Antibody mutations at the surface of a regulator of ribonuclease activity B domain protein

The target is a small protein from Actinomycetota that contains a regulator of ribonuclease activity B domain. The site spans the exposed face of its strands, a neighbouring helix and an acidic loop, and the binder is an antibody Fv. All structures and effects on binding here are computed, not measured, so they may be mistaken.

Target sequence: MWLLDRLRKAPPAPAEADRLMLRQLESLGANLTRPRHVLHFLYFADETHARSAAQAIDRAGYEVTVSPPDDEAGPMWSVRAEATRVVDATTVDAFRSWFERVAAEHTGEYDGWEAAAQP

Starting antibody: VH: QVQLQQSGAELVKPGASVKLSCTPSGFYFRRRTIQWVKQRPEQGLEWIGRIIPFYGKTKYDPKFQGKATITADTSSNTAYLQLSSLTSEDTAVYYCASNGGDGINGRGFAYWGQGTTVTVSS VL: DIEMTQSPSSLGVSVGEKVTMSCKSSQNLFNEKYKVNALAWYQQKPGQSPKLLIYWASKRESGVPDRFTGTGSGTDFTLTISSVKAEDLAVYYCQQSVSSPLTFGAGTKLELK

Predicted complex (target, then binder):
Amino acid sequence: MWLLDRLRKAPPAPAEADRLMLRQLESLGANLTRPRHVLHFLYFADETHARSAAQAIDRAGYEVTVSPPDDEAGPMWSVRAEATRVVDATTVDAFRSWFERVAAEHTGEYDGWEAAAQP
Amino acid sequence: QVQLQQSGAELVKPGASVKLSCTPSGFYFRRRTIQWVKQRPEQGLEWIGRIIPFYGKTKYDPKFQGKATITADTSSNTAYLQLSSLTSEDTAVYYCASNGGDGINGRGFAYWGQGTTVTVSS
Amino acid sequence: DIEMTQSPSSLGVSVGEKVTMSCKSSQNLFNEKYKVNALAWYQQKPGQSPKLLIYWASKRESGVPDRFTGTGSGTDFTLTISSVKAEDLAVYYCQQSVSSPLTFGAGTKLELK
């Protein structure tokens, strides 16, 4: 009973979480066929890996910010990638796969994305 | 159209404790910072503290140390604010909020819950 | 703790007027690591949660109309609404996040004359 209750309340898998975010955008009035501002978040244990990932992400056409650890941001180096693009089920699957691969290649983790409700 | 869902209103007696919850809708908070803010009737906003759930790191305004306890359960994607030894001064709306993914200093609280009203009556 | 002083406490306006409100901090809000002023502005309408308008003193949050402008640096900051609409009637709060504890101003209430 306790285990079943925990399973029913478990956080959604990344693909399910992405679909929930897309539905949230639509509920806020977003037309998903139009480009919108998107933020992507990656985390790395050290500066060298963060900056090497940032170079790869920058070459892919993103605006990239690298931030050191601090008391408010946590103990990891962070990389934020920004773009304006169409965000729908297909494009979300594609960029999640791409960012997860880039993060892994540079010994980091992709933590997800956020997008503006209005284009 | 709230992206942070908070627990319902609480009516409690002085001296009791309450535990309020905050669950993101449509994302995992992971390394996203969850902030707690108090707003008393006819008064402004007071920052209570925050948690970075992935790391378990908390920070409090000293005025709330001993009063407030901020926790998170990553398996349920839920953050909590516990208030102890309630008095009439604790009657307020309590908000959870988030800076978004990177929590960068000065970025502001982009996401807010709907607020939970706590009423302490003798 | 950094004290945030907002003025005026309330302000009566007519639709279409330009309004300004002040936020002053007891300490410099410039964050040297990020090269930004760590000041945000929020709008709170009756019965609603606060809404982020401006961050880094002057950067408009996505979806915020361009009639809202944040200016200032260091210890002195201003929020300007170039032409007030009825929907702008709210309390406006500034907030610093350069150092813990994070602190808000007491608010400026914008009311219709």

Numbering is sequential along each chain. At the start, heavy-chain CDR-H1 meets the target strand carrying Asp111 and Trp113, CDR-H3 lies over target Phe41 and Arg80, and CDR-H2 and light-chain CDR-L1 flank the target loop around Asp70 to Glu72. Each candidate is built on and compared with the reference, the best design so far.

Heavy-chain F29Q ranks higher than the starting antibody. Phe29 has no steady target contact, whereas the glutamine lies against target Phe41 and Gly112 and hydrogen-bonds to the Trp113 backbone. Heavy-chain Arg31 also gains a backbone hydrogen bond to target Asp111, although Gly101 loses its bond to target Tyr43. An amide probably suits this spot because it can satisfy exposed main-chain groups, which a phenyl ring cannot. The mutation is kept.

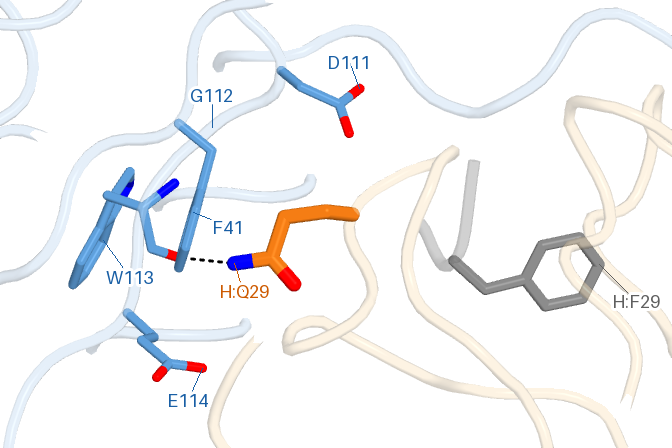
Heavy-chain F29Q beside target Phe41, Gly112 and Trp113, with the old side chain gray, the new one orange and target residues blue. Throughout, dashed lines are the polar contacts of just the one model drawn; the description keeps to bonds found in a majority of the models.

Heavy-chain G103N is predicted to be beneficial. The glycine only grazes target Glu72, and the asparagine does little more, brushing Glu72 and Ala73. The backbone bond from heavy-chain Gly101 to target Tyr43 returns, so the benefit may come from how CDR-H3 sits. Asn103 joins the reference.

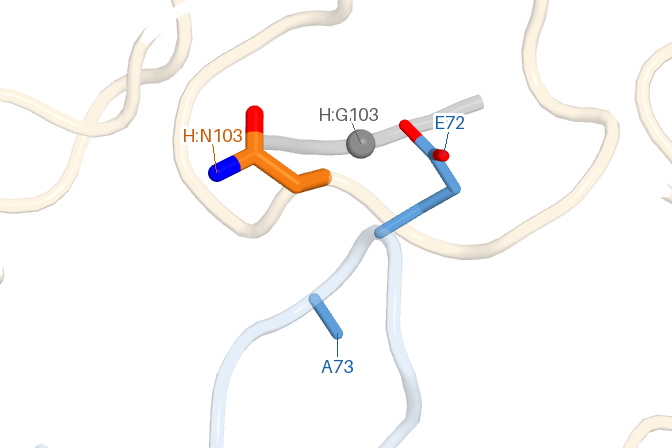
Heavy-chain G103N with target Glu72 and Ala73.

With heavy-chain Y28F, the candidate ranks lower. In the reference, Tyr28 rests against target Pro12 and against Ala17, Leu20 and Met21 on the helix; phenylalanine keeps only Ala17. The Gly101 bond to target Tyr43 also goes. Only a hydroxyl has been removed, and although it makes no evident hydrogen bond, it may help position the ring. Tyr28 stays.

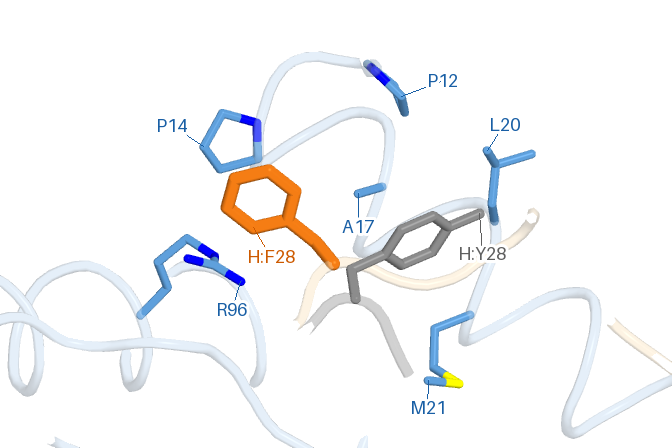
Heavy-chain Y28F among target Pro12, Ala17, Leu20 and Met21.

The predicted effect of light-chain K33Y is negative. Both side chains lie against target Pro68, but only lysine hydrogen-bonds to the Pro69 backbone. Heavy-chain Tyr28 also slips away from target Leu20 and Met21. A flexible, positive side chain seems better matched to this acidic loop than a rigid ring, and the lysine is retained.

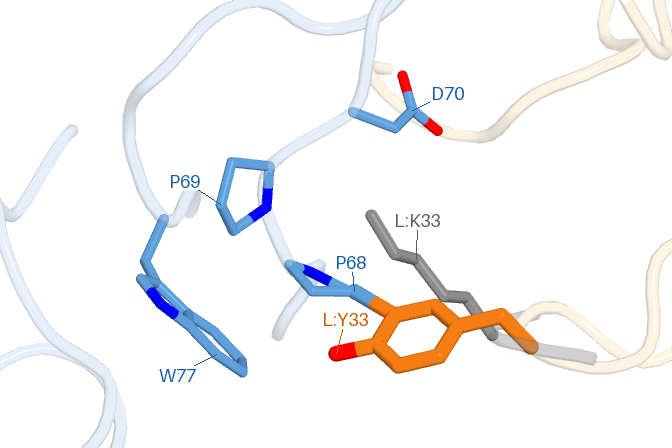
Light-chain K33Y beside target Pro68, Pro69 and Asp70.

Heavy-chain Y28T ranks far higher. Threonine gives up target Pro12 and Leu20, keeps Ala17 and Met21, and now nestles against Trp113, hydrogen-bonding to its backbone through both side chain and main chain. The heavy-chain N-terminus engages more fully too: Gln1 bonds to the target Ala117 backbone, Val2 contacts Glu114 and Gln3 contacts Leu28. A short residue with a hydroxyl probably lets CDR-H1 approach closely enough to pair with the target strand. Despite losing the salt bridge from heavy-chain Lys59 to target Asp71, this becomes the reference.

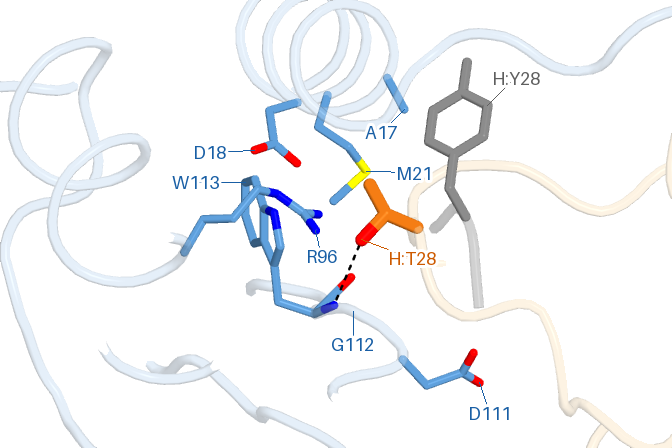
Heavy-chain Y28T with target Ala17, Met21 and Trp113.

Heavy-chain N103T + Y111E is predicted to be neutral. In the current reference, Asn103 hydrogen-bonds to target Ser78 and to the backbones of Ser67, Pro68 and Met76; threonine keeps a bond to Ser78 and its packing against Ala73 and Ser78. Heavy-chain Tyr111 hydrogen-bonds to target Glu114, whereas glutamate sets one negative charge beside another. Both changes look costly, and the restored Lys59 salt bridge to target Asp71 may compensate, but the contacts do not really explain the tie. Neither mutation is adopted.

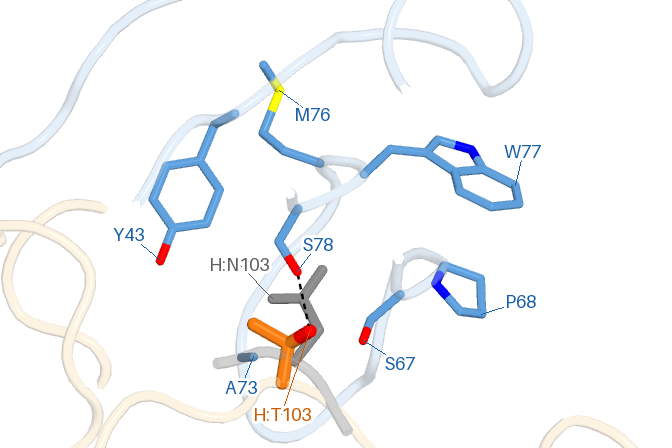
Heavy-chain N103T near target Ser67, Pro68, Ala73, Met76 and Ser78.

Heavy-chain G26F ranks far worse. The glycine lightly touches target Met21, Gln24 and Glu114. Phenylalanine makes firmer contact with Gln24, but heavy-chain Gln1 loses its hydrogen bonds to target Gln24, Ala115 and Ala117. The added bulk appears to dislodge the N-terminus, so the reference keeps its glycine.

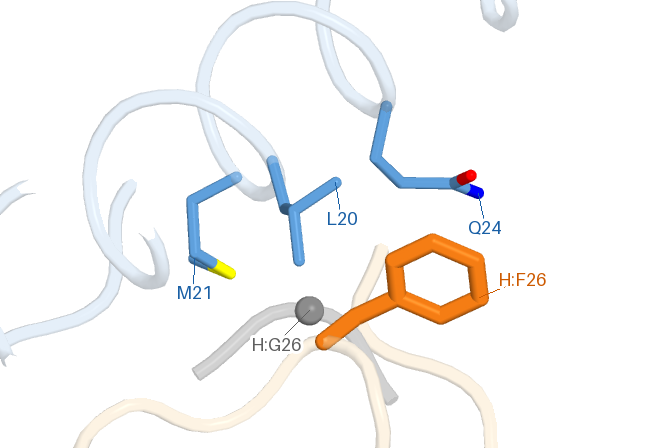
Heavy-chain G26F beside target Leu20, Met21 and Gln24.

Heavy-chain R50N leaves the ranking about the same. Arg50 forms a salt bridge with target Glu72 and bonds to the Asp71 backbone, while the shorter asparagine hardly reaches Glu72. Heavy-chain Lys57 and Lys59, however, both pick up salt bridges with target Asp71, suggesting that the basic residues of CDR-H2 can cover for one another. The reference is unchanged.

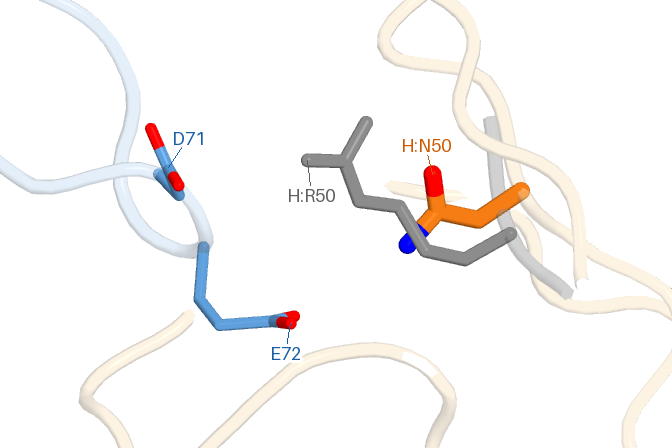
Heavy-chain R50N with target Asp71 and Glu72.

The heavy-chain F27K candidate is expected to be a weaker binder. Neither residue does more than skim the target around Met21 and Trp113. The losses lie nearby: heavy-chain Gln1 gives up its bonds to target Gln24 and Ala117, and Val2 leaves target Glu114. Position 27 may mainly support the shape of the loop and N-terminus, a role a charged side chain would fill poorly. The mutation is dropped.

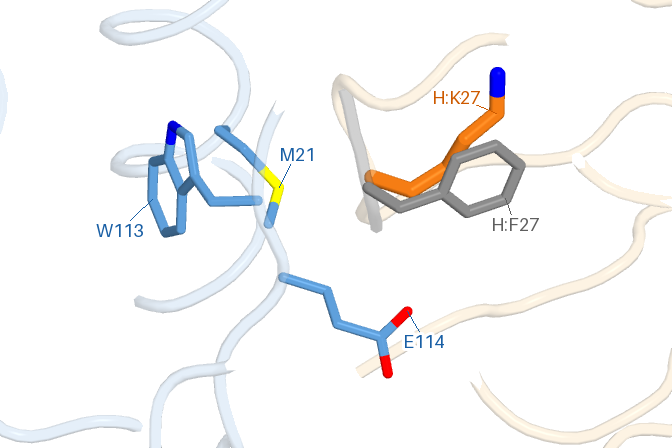
Heavy-chain F27K near target Met21, Trp113 and Glu114.

For heavy-chain F27V + D102L, the predicted effect is positive. Valine, like phenylalanine, makes only glancing contact with target Met21 and Trp113. Asp102 lies against target Phe41 and forms a salt bridge with Arg80; leucine gives up both and settles against Tyr43. Heavy-chain Lys57 gains contact with target Glu72 and Ala73, while Thr28 loses its main-chain bond to target Trp113 but keeps the side-chain one. A nonpolar residue may be easier to bury on this aromatic patch than a carboxylate, but neither mutation is tested alone, so the credit cannot be divided. Both are carried forward.

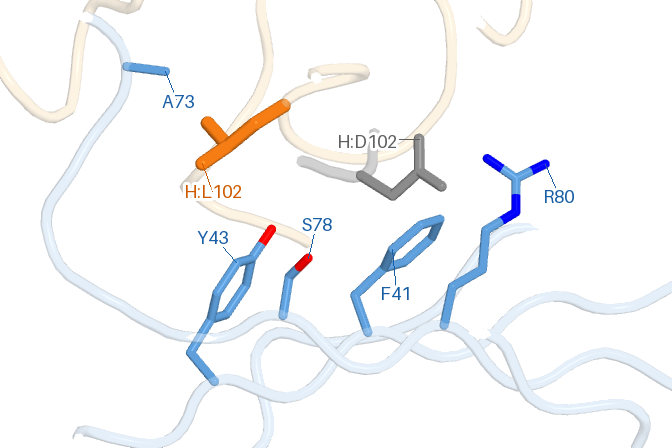
Heavy-chain D102L with target Phe41, Tyr43 and Arg80.

Heavy-chain R30D + R31W ranks far lower. In the reference, Arg30 touches target Pro11, Arg31 lies against target Tyr43 and forms salt bridges with Glu109 and Asp111, and both bond to Asp111 through their backbones. The candidate cannot be placed reliably on the target, so its contacts are unknown. Replacing two positive charges with an acid and a bulky ring plausibly clashes with this acidic patch, though either could dominate. Both arginines remain.

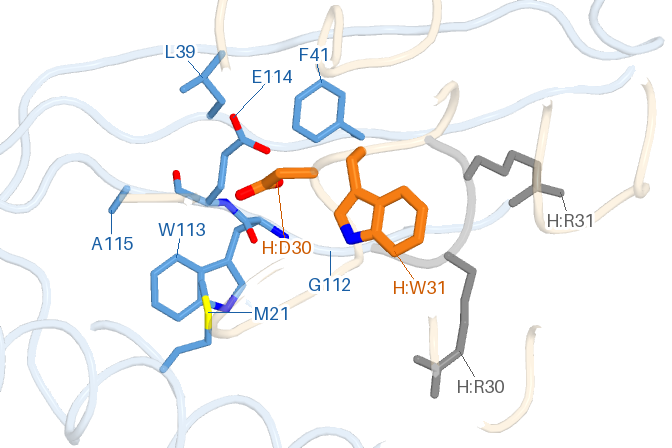
Heavy-chain R30D + R31W laid onto the reference pose, with target Phe41, Gly112, Trp113 and Glu114.

Heavy-chain G26P is predicted to be deleterious. Proline contacts target Leu20, Met21 and Gln24 more fully than glycine does, yet heavy-chain Gln1 loses its hold on target Ala117, and Gln3 its hydrogen bond to target Gln24. As with phenylalanine here, extra contact with the helix comes with a disturbed N-terminus, which suggests that glycine's small size or flexibility matters. Gly26 stays.

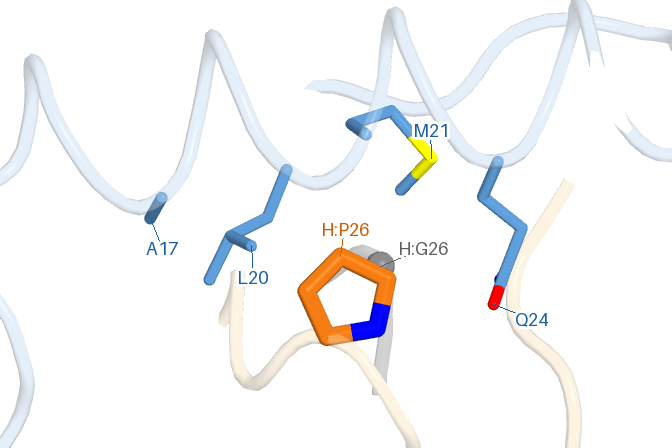
Heavy-chain G26P beside target Leu20, Met21 and Gln24, with the old binder laid onto the new pose.

The candidate carrying heavy-chain G100Y ranks worse. Glycine sits just within reach of target Phe41, Arg80 and Glu114, and tyrosine fills in against Leu39 and Phe41. Meanwhile heavy-chain Arg50 and Lys57 lose their bonds to the backbone of the target's acidic loop, although Arg50 gains a salt bridge to Glu72. The ring may shift the antibody enough to outweigh its own packing, and it is not kept.

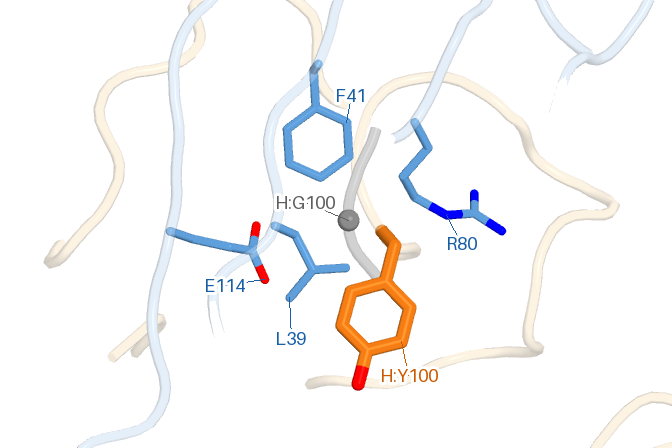
Heavy-chain G100Y with target Leu39, Phe41, Arg80 and Glu114.

Heavy-chain T28F + Q29H is expected to be a much weaker binder. Phenylalanine retains only target Met21, losing threonine's contacts with Ala17 and Trp113 and its bond to the Trp113 backbone. Histidine behaves much like the glutamine now does, contacting target Phe41 and hydrogen-bonding to Glu114. Heavy-chain Gln1 also loses contact with target Gln24, Leu28 and Ala117. Given the earlier results at position 28, phenylalanine is the likelier cause, though histidine is not tested alone. The reference stands.

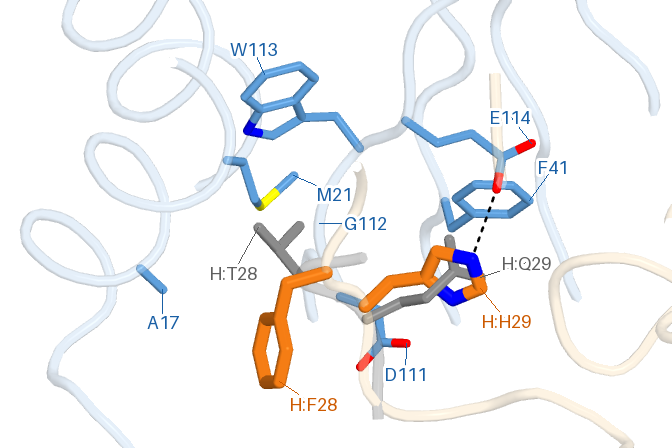
Heavy-chain T28F + Q29H among target Ala17, Met21, Phe41, Trp113 and Glu114.

Heavy-chain R31H ranks lower. Histidine preserves the packing on target Tyr43 and Asp111 and the backbone bond to Asp111, but not the salt bridges with Glu109 and Asp111. Heavy-chain Arg30 takes these over, apparently without making up the loss, and Arg50 and Lys57 again lose their bonds to the target loop's backbone. A long, positively charged side chain seems to matter at position 31 itself, so Arg31 is retained.

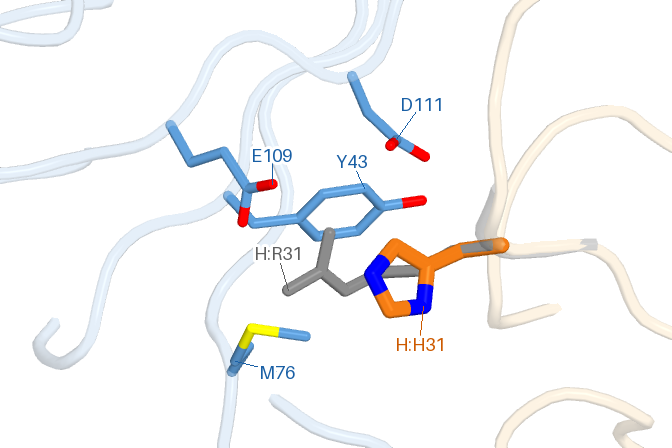
Heavy-chain R31H with target Tyr43, Glu109 and Asp111.

The best design overall carries heavy-chain F27V + Y28T + Q29 in place of Phe29, together with D102L + G103N, and an unchanged light chain. It ranks far higher than the start, and its interface is predicted with confidence.

Final antibody: VH: QVQLQQSGAELVKPGASVKLSCTPSGVTQRRRTIQWVKQRPEQGLEWIGRIIPFYGKTKYDPKFQGKATITADTSSNTAYLQLSSLTSEDTAVYYCASNGGLNINGRGFAYWGQGTTVTVSS VL: DIEMTQSPSSLGVSVGEKVTMSCKSSQNLFNEKYKVNALAWYQQKPGQSPKLLIYWASKRESGVPDRFTGTGSGTDFTLTISSVKAEDLAVYYCQQSVSSPLTFGAGTKLELK

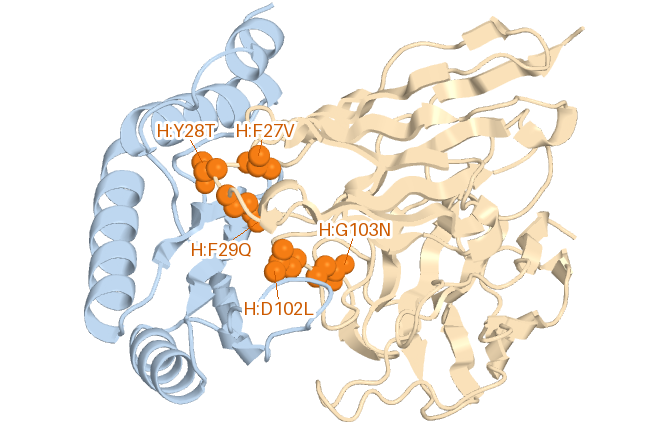
The whole final complex, with the target pale blue, the binder pale orange and side chains that differ from the start as orange spheres.

The predictions favor a binder that lays CDR-H1 closely along the target strand from Asp111 to Glu114. On the heavy chain, that means a small hydroxyl-bearing residue at 28 to reach the target Trp113 backbone, a polar residue such as glutamine at 29 over target Phe41, and arginine at 31 facing target Glu109 and Asp111. Glycine at 26 and a nonpolar residue at 27 appear to help the N-terminus stay against the target's helix and C-terminal tail. In CDR-H3, the favored combination is glycine at 100, asparagine at 103 and leucine at 102 against target Tyr43, the leucine being supported only together with Val27.

Around the target's acidic loop, the predictions favor light-chain Lys33 and basic residues in CDR-H2, though heavy-chain Arg50 alone seems replaceable. They argue against removing positive charge from heavy-chain position 31, introducing it at 27, or placing rings at 26, 28 or 100, where local packing appears not to repay the hydrogen bonds forgone.